# Side-chain changes in a minibinder against RimP

An arginine projected from a helix at the heart of the target site, where several binder side chains gathered around it. Beside that helix, the edge of a β-strand offered backbone hydrogen bonds. The target was RimP, a ribosome maturation factor, from a bacterium of the candidate phyla.

Target sequence: MSEHMENITEIVRSILDTFGFRLYDIHFNAVTRLLRVFIDREAGGITVEDCRKVSRQILRKLDGEDIVQGQYTLEVSSPGIERLLKRKEHYVWSVGKFIEVDCGVKKLRGYLRRAQGKHITIATDLGESKIPYKSIVKARVVEELEYGKRR

The starting binder had 94 residues: MKKLSAEEFVEKVRRKAEELYGIKLSESELEALKDLYKGFVKEYEIDPNIKVERKAEDLLYIYLNVDDGKIEIGINRKNGQIIYRYEQKRKKRR

Backbone model:
Amino acid sequence: MSEHMENITEIVRSILDTFGFRLYDIHFNAVTRLLRVFIDREAGGITVEDCRKVSRQILRKLDGEDIVQGQYTLEVSSPGIERLLKRKEHYVWSVGKFIEVDCGVKKLRGYLRRAQGKHITIATDLGESKIPYKSIVKARVVEELEYGKRR
Amino acid sequence: MKKLSAEEFVEKVRRKAEELYGIKLSESELEALKDLYKGFVKEYEIDPNIKVERKAEDLLYIYLNVDDGKIEIGINRKNGQIIYRYEQKRKKRR
């Protein structure tokens, strides 16, 4: 992440903190000039109004100090239920949820029990599996109704 | 420009979603749009020509032209994703 993007990221995080929201992810596409800010909160339930309020504060700060030079588009969004797990924080936040983990030649599905240390532990139909973060190609939260939920 | 009441806005969105795409918005979705619109009218003059578009099977967009900008609201009805985009027409690079 460039020093410029680190500055933008910290400004956005500071604004989100005042609302009690977490920064799930942030991207700037230099070709389309689209700044995408993904937000959530532990309790869930991010609304369109939440996104609007956050957007206004981000625009006020970034434009007021001309931090992003030139014309750009700001998008504030929630990641939804079936979100990608890209870093350890995402797994920690997703303990208790049903996830799908792709390890290259194999996909596993189960409830995320622990995200400690250098491994995750998921509860599958066949028992608990301990999966090193390094072996994970891709992981995502999946909806319980769609993939077999607890009764 | 004629100003839509929150009720008129919500009804316009509901009607367009159903008539153009067969999408029946839930009561909670309509109430959320109503509350959102009430917030918008405090900040912007909104063009009454509301556009509603289905971009994918579960992805509904609502477009509003305001003052000198554009607001896009995306709702993914399957996964709950919310997309809020604001494009202001003018910002120059040196």
């Amino acid at each position: 992440m460039s020093e410029h993007m680190e500055n933008i990221t910290e400004i956005v995080r500071s604004i989100l903190d005042t609302f009690g929201f977490r920064l799930y992810d942030i991207h700037f596409n230099a070709v389309t000039r689209l700044l995408r800010v993904f937000i959530d909160r532990e309790a869930g339930g991010i609304t369109v109004e939440d996104c609007r309020k956050v957007s206004r504060q981000i625009l006020r700060k970034l434009d007021g100090e001309d931090i992003v030079q030139g014309q750009y588009t700001l998008e504030v969004s929630s990641p939804g239920i079936e979100r990608l797990l890209k870093r350890k924080e995402h797994y920690v936040w997703s303990v208790g949820k049903f996830i799908e983990v792709d390890c290259g030649v194999k996909k596993l599905r189960g409830y995320l029990r622990r995200a400690q240390g250098k491994h995750i532990t998921i509860a599958t139909d066949l028992g608990e599996s301990k999966i090193p973060y390094k072996s994970i190609v891709k992981a995502r939260v999946v909806e319980e109704l769609e993939y077999g939920k607890r009764r | 420009m004629k100003k839509l009441s929150a009720e008129e806005f919500v009804e316009k969105v509901r009607r367009k979603a159903e008539e153009l795409y067969g999408i029946k918005l839930s009561e909670s979705e309509l109430e959320a749009l109503k509350d959102l619109y009430k917030g918008f009218v405090k900040e912007y003059e909104i063009d009454p020509n509301i556009k509603v578009e289905r971009k994918a099977e579960d992805l509904l967009y609502i477009y509003l032209n305001v003052d000198d900008g554009k607001i896009e609201i995306g709702i993914n009805r399957k996964n709950g994703q919310i997309i809020y985009r604001y494009e202001q027409k003018r910002k120059k690079r040196r």

All structures were computed, and each outcome reflects a prediction model's scoring of the interface rather than a measurement.

In the starting model, the binder's fourth strand paired with the target backbone at L74, V76 and S78. Its second helix lay against target V48, R56 and the central arginine, R52. Each step below altered the parent, meaning the best design up to that point.

## Step 1: E43W and R85A

Two charged binder residues were replaced. E43, in the second helix, had formed a salt bridge with target R56. R85, in the fourth strand, had formed one with target E75 while resting against L34 and T73.

Predicted affinity was much lower, and the model could not place the binder reliably. Neither tryptophan nor alanine can form a salt bridge, which probably mattered, although their effects could not be separated.

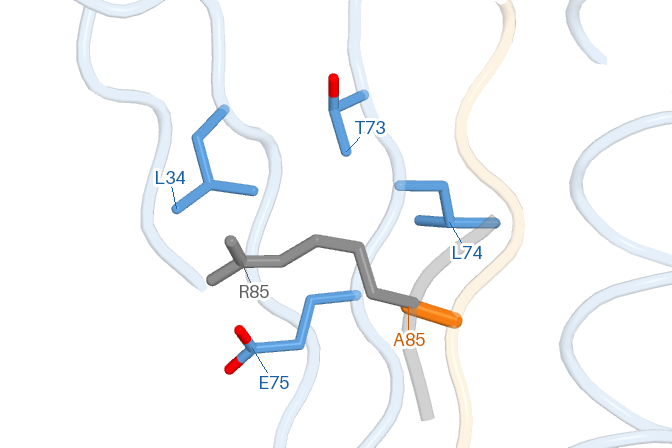
R85A, overlaid on the parent's pose, with the old side chain in gray, the new one in orange, and target L34, T73, L74 and E75 in blue. These views use one predicted model apiece and draw its polar contacts as dashes; a bond that most other predictions lack is treated as absent in the text.

## Step 2: R85N and K91R

Binder R85, the partner of target E75, became asparagine. Loop residue K91, which had paired with target D63 and D66 and touched G70, became arginine.

The pair was predicted to be strongly deleterious, leaving the binding geometry uncertain. K91R preserved a positive charge, so suspicion fell mainly on the short, neutral asparagine.

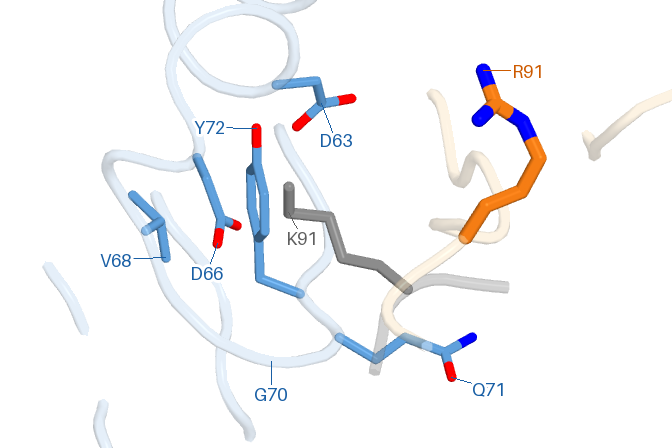
K91R, overlaid on the parent's pose, near target D63, D66 and G70.

## Step 3: I82P

Proline replaced binder I82, a fourth-strand residue whose side chain had met target V48 and C51 and whose backbone had hydrogen-bonded to S78.

This change was expected to reduce affinity sharply, and no dependable complex emerged. Proline lacks an amide hydrogen and fits poorly within a β-strand, so it probably disrupted the pairing between the proteins.

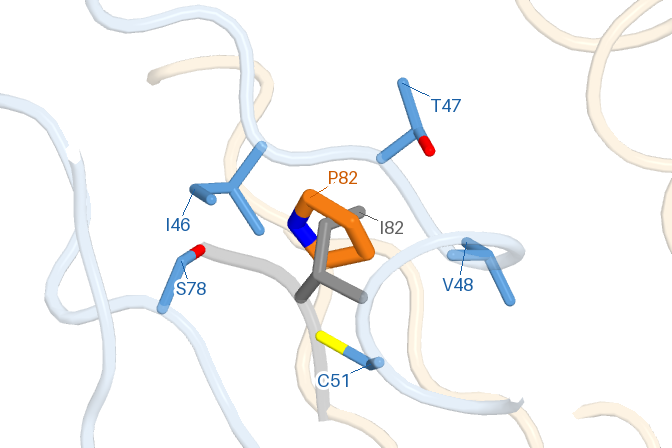
I82P, superimposed on the parent's pose, beside target V48, C51 and S78.

## Step 4: R85W and R93E

Tryptophan took the place of binder R85, over target L34, T73 and E75. Glutamate replaced R93, a loop residue that had only grazed target Q69.

The variant was far inferior by the score, with no trustworthy placement. Since R93 had made so little contact, the likelier cause was the exchange of flexible, charged R85 for a bulky neutral ring.

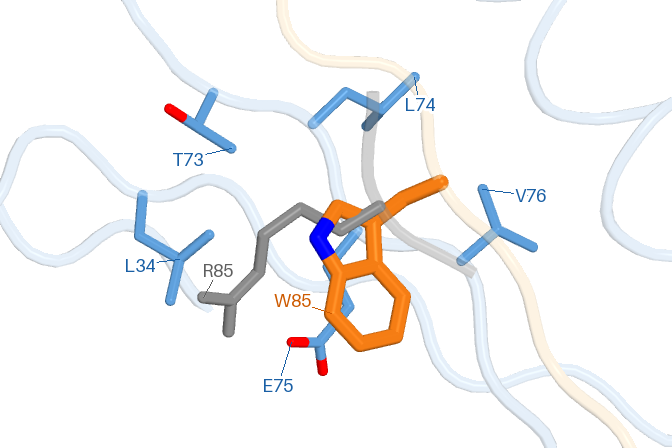
R85W, laid onto the parent's pose, with target L34, T73 and E75.

## Step 5: Y84F

This change removed the hydroxyl from binder Y84, in the fourth strand. The tyrosine had lain against target C51, R52 and S55, with its backbone bonded to V76.

The substitution was predicted to be neutral, and the parent was retained. Phenylalanine kept those interactions, although binder I73 lost contact with target V48. In this parent, the ring alone appeared sufficient.

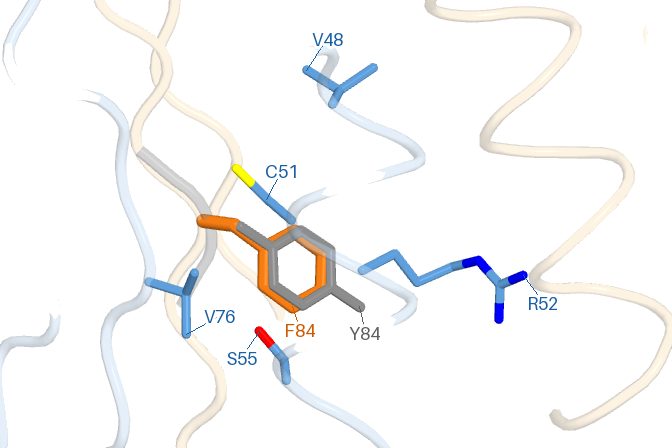
Y84F among target V48, C51, R52, S55 and V76.

## Step 6: F40Y

A hydroxyl was added to binder F40, a second-helix residue that had leaned on target R52.

Predicted affinity was lower. Tyrosine still touched R52, so the contacts did not explain the decline. A larger, more polar side chain may have been harder to accommodate there.

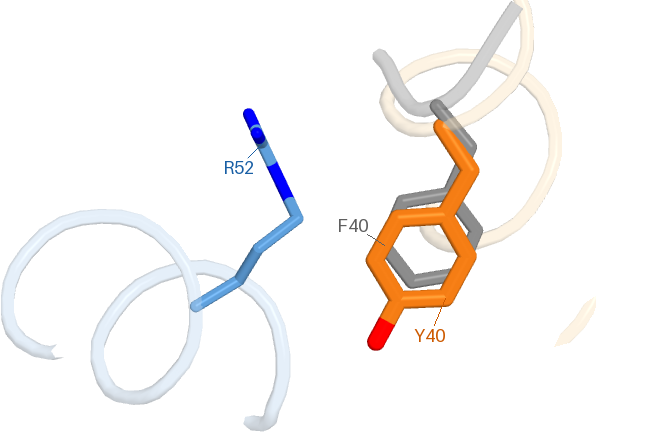
F40Y next to target R52.

## Step 7: E43Y and R85Y

Tyrosines replaced binder E43 and R85, the respective salt-bridge partners of target R56 and E75.

The predicted effect was strongly negative, and the binder's position was unresolved. As in step 1, both charges had gone, and aromatic rings apparently could not compensate.

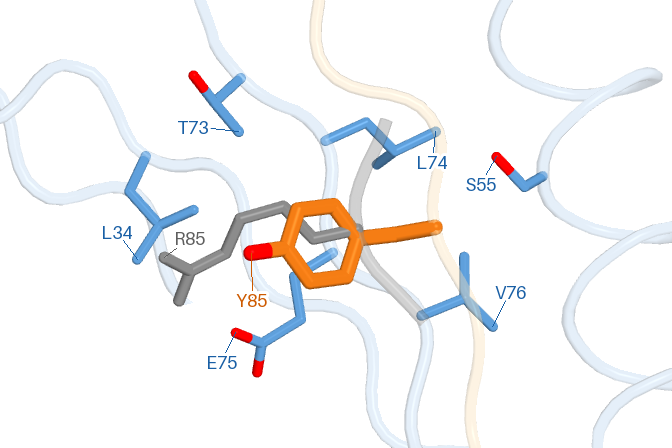
R85Y, overlaid on the parent's pose, near target L34, T73 and E75.

## Step 8: I83H

Binder I83, which had rested on target E75 and S77 from the fourth strand, became histidine.

The change was expected to reduce affinity, and the complex was too uncertain for new contacts to be read. Isoleucine is β-branched and favors strands, so histidine may have weakened both the local conformation and the packing.

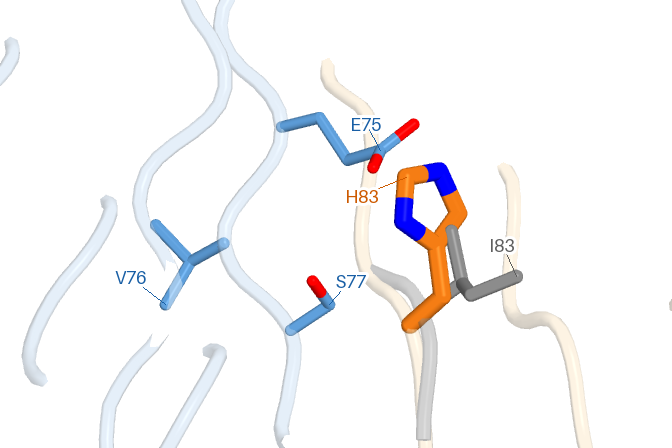
I83H, superimposed on the parent's pose, with target E75, V76 and S77.

## Step 9: E87G

Glycine replaced binder E87, a fourth-strand residue in only glancing contact with target T73.

By the score, this variant was inferior. G87 brushed target Y72 and T73, while binder I82 lost its contact with target C51. Glycine's flexibility plausibly loosened the strand, showing how a residue with few contacts could still matter.

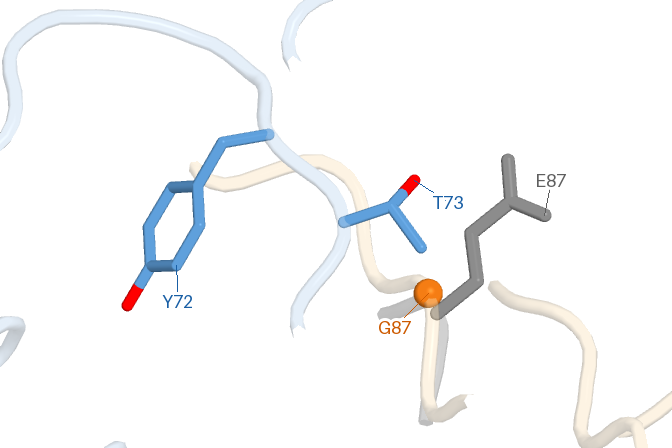
E87G beside target Y72 and T73.

## Step 10: K78E and R85D

Two positive binder residues became acidic. K78, in a loop, had made no consistent target contact, whereas R85 had engaged target L34, T73 and E75.

Predicted affinity fell steeply, and the model settled on no reliable arrangement. Aspartate would probably have repelled E75. Every variant lacking R85 had fared badly, which implicated the arginine, though each also carried a second change.

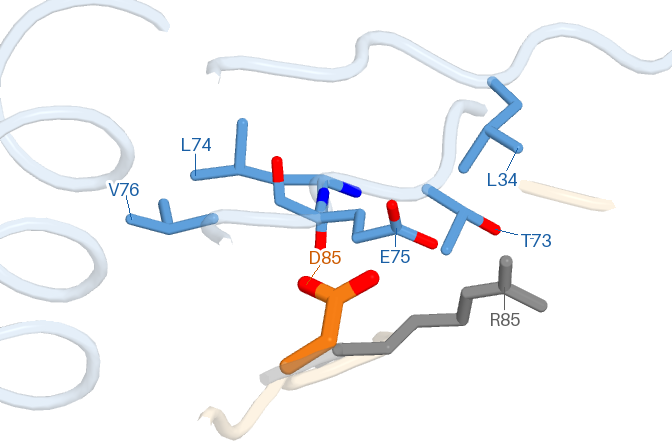
R85D, laid onto the parent's pose, facing target L34, T73 and E75.

## Step 11: G39Q and I71L

Binder G39, in the second helix, had scarcely reached target R52 and became glutamine. I71, in the third strand, had no lasting target contact and became leucine.

Together they were expected to enhance affinity, and the variant became the parent. Q39 now lay against R52, while L71 remained away from the target. Glutamine may have added contact surface and steadied the helix, but a contribution from leucine within the binder could not be excluded.

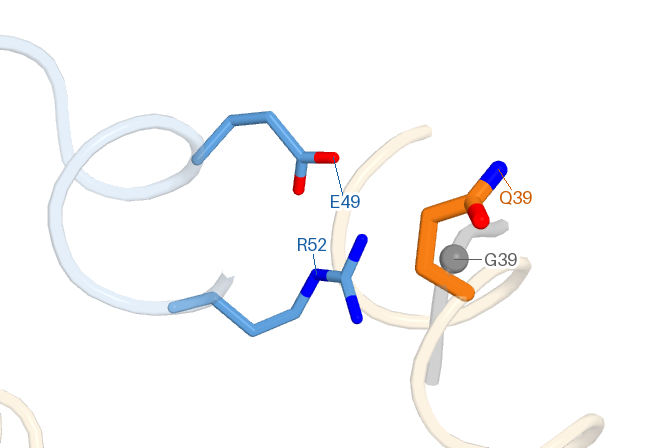
G39Q with target E49 and R52.

## Step 12: Q39G and E43H

Binder Q39, lying against target R52, reverted to glycine. Histidine replaced E43, which in this parent had formed salt bridges with both target R52 and R56.

The combination was predicted to be highly deleterious, and no credible binding mode was found. Mostly neutral histidine was probably a poor partner for two arginines, although the loss of glutamine may have shared the blame.

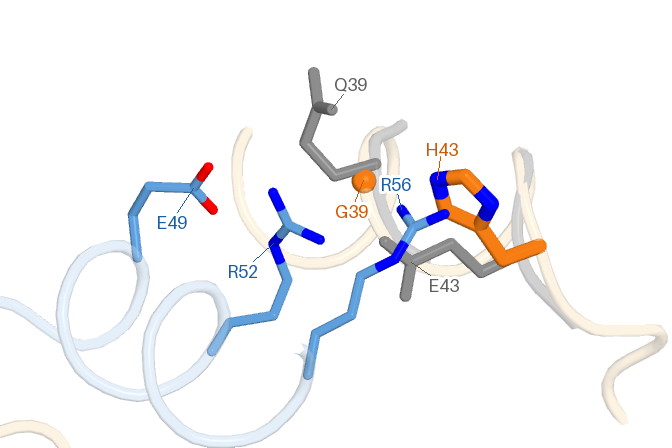
E43H and Q39G, overlaid on the parent's pose, near target E49, R52 and R56.

## Step 13: E87T

Threonine replaced binder E87, which in the current parent had rested against target T73.

Predicted affinity was higher, and the change was carried forward. T87 formed a hydrogen bond with T73. Elsewhere, binder Q81 and K89 lost hydrogen bonds to target S78 and Q71, respectively, and binder I83 lost contact with target S77. The new bond and threonine's preference for strands may have outweighed these losses, consistent with the opposite result for flexible glycine.

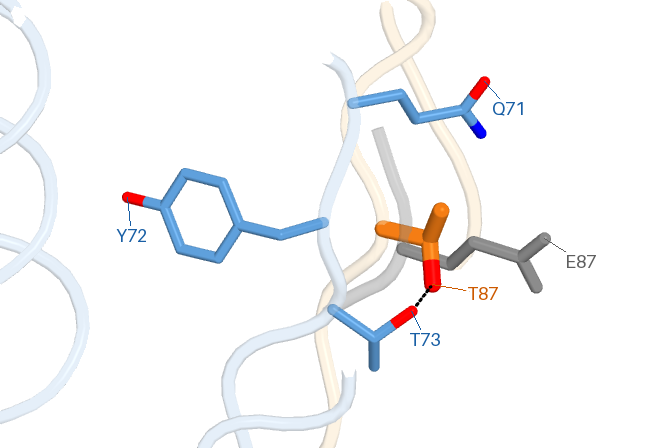
E87T alongside target Q71, Y72 and T73.

## Step 14: A32G

Binder A32, a second-helix residue without persistent target contact, became glycine.

Predicted affinity was essentially unchanged, so the parent kept alanine. G32 also stayed clear of the target, and any cost to the helix was apparently too small to register at the interface.

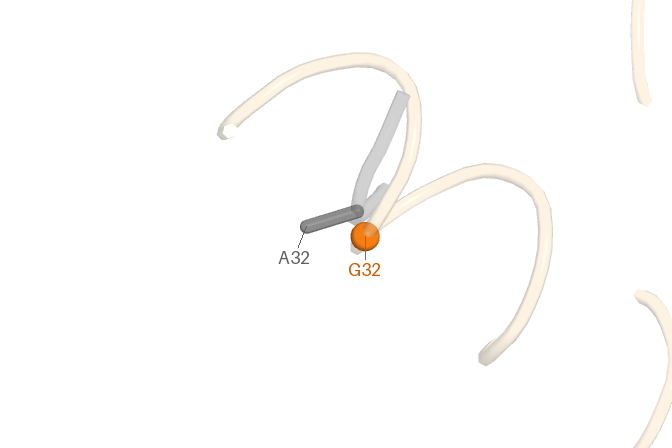
A32G, with no target residue near enough to be drawn.

## Step 15: L36Y and Y84F

Tyrosine replaced binder L36, which had touched target V48 from the second helix. Phenylalanine replaced Y84, which by now contacted target V48 as well as C51, R52, S55 and the V76 backbone.

The predicted effect was large and negative, and the binder could not be positioned with confidence. Crowding by Y36 was conceivable, but this pair alone could not establish which change was responsible.

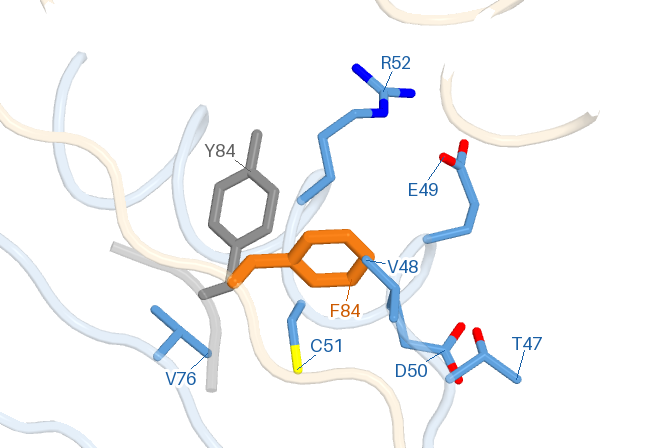
Y84F in the double variant, laid onto the parent's pose, with target V48, C51, R52 and V76.

## Step 16: Y84F

Binder Y84 was next changed alone, from the same setting against target V48, C51, R52, S55 and V76.

The variant was far inferior by the score, again without a reliable complex. Y84F was thus sufficient for a large loss, leaving the effect of L36Y unknown. The same change had been neutral before G39Q, I71L and E87T were adopted. The contacts did not explain this difference, but tolerance in one parent evidently did not transfer to another.

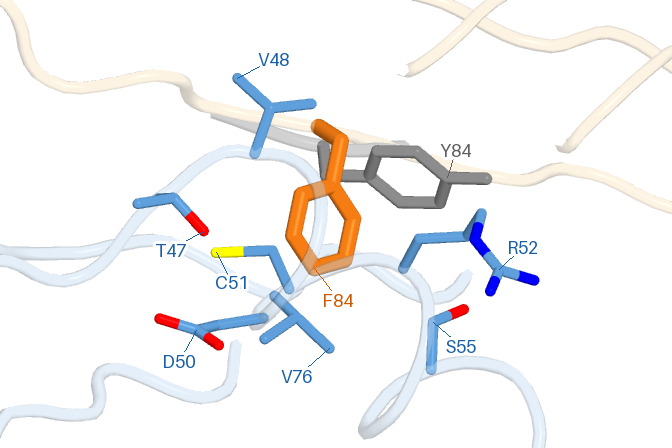
Y84F alone, overlaid on the parent's pose, among target V48, C51, R52, S55 and V76.

## Step 17: F40L

Leucine replaced binder F40, whose ring had lain against target R52.

The change was predicted to be beneficial and was kept. L40 still touched R52. Binder L36 gained contact with R52 too, I82 reached target T47, and Q81 recovered its hydrogen bond to the target S78 backbone. Binder I73 and Y84 both lost contact with target V48. A smaller nonpolar residue may have let the helix settle more favorably, which would also fit the decline with tyrosine.

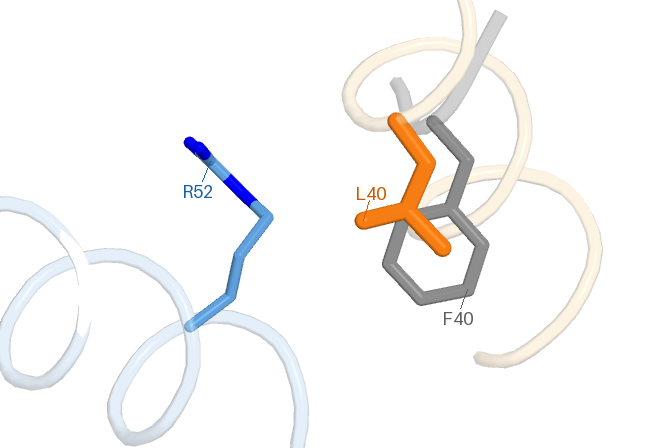
F40L against target R52.

## The final design: G39Q, F40L, I71L and E87T

The best design came from step 17, and its predicted affinity was far higher than that of the starting binder.

Final sequence: MKKLSAEEFVEKVRRKAEELYGIKLSESELEALKDLYKQLVKEYEIDPNIKVERKAEDLLYIYLNVDDGKLEIGINRKNGQIIYRYTQKRKKRR

Its complex was modelled with confidence, with the fourth strand paired along the target and the second helix covering target R52.

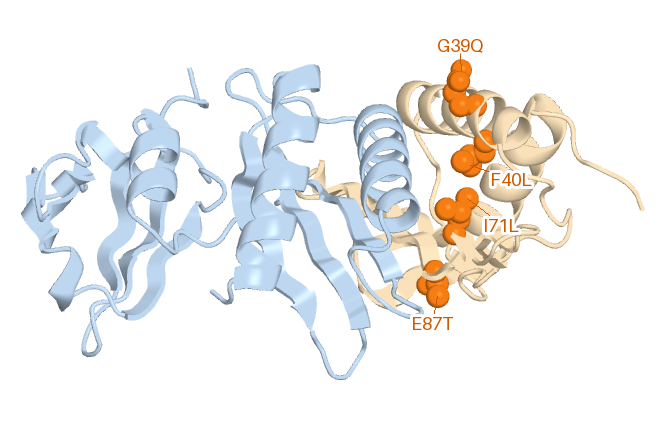
The whole final complex, with the target in pale blue, the binder in pale orange, and side chains that differ from the start as orange spheres.

## What the predictions favored

The predictions favored a regular binder strand, with I82, Y84 and Y86 bonding to the backbone of target S78, V76 and L74. Their large hydrophobic or aromatic side chains covered the target helix from V48 to L59, and tyrosine was the safer choice at binder position 84. On the strand's other face, the preferred residues were β-branched I83 and T87, with a long, positive R85 reaching target E75.

On the binder helix, the best arrangement surrounded target R52 with L36, Q39 and a compact, nonpolar L40, while acidic E43 paired with target R56. Binder K91 added a loop salt bridge to target D66. Support for Q39, E43, L71 and R85 came only from paired changes, and the roles of L36, Y86 and K91 rested on modelled contacts.

The predictions argued against proline at binder position 82, histidine at 83, glycine at 87 and tyrosine at 40. They also disfavored variants that gave up the charge at 43 or 85, and removal of the Y84 hydroxyl once the surrounding design had changed.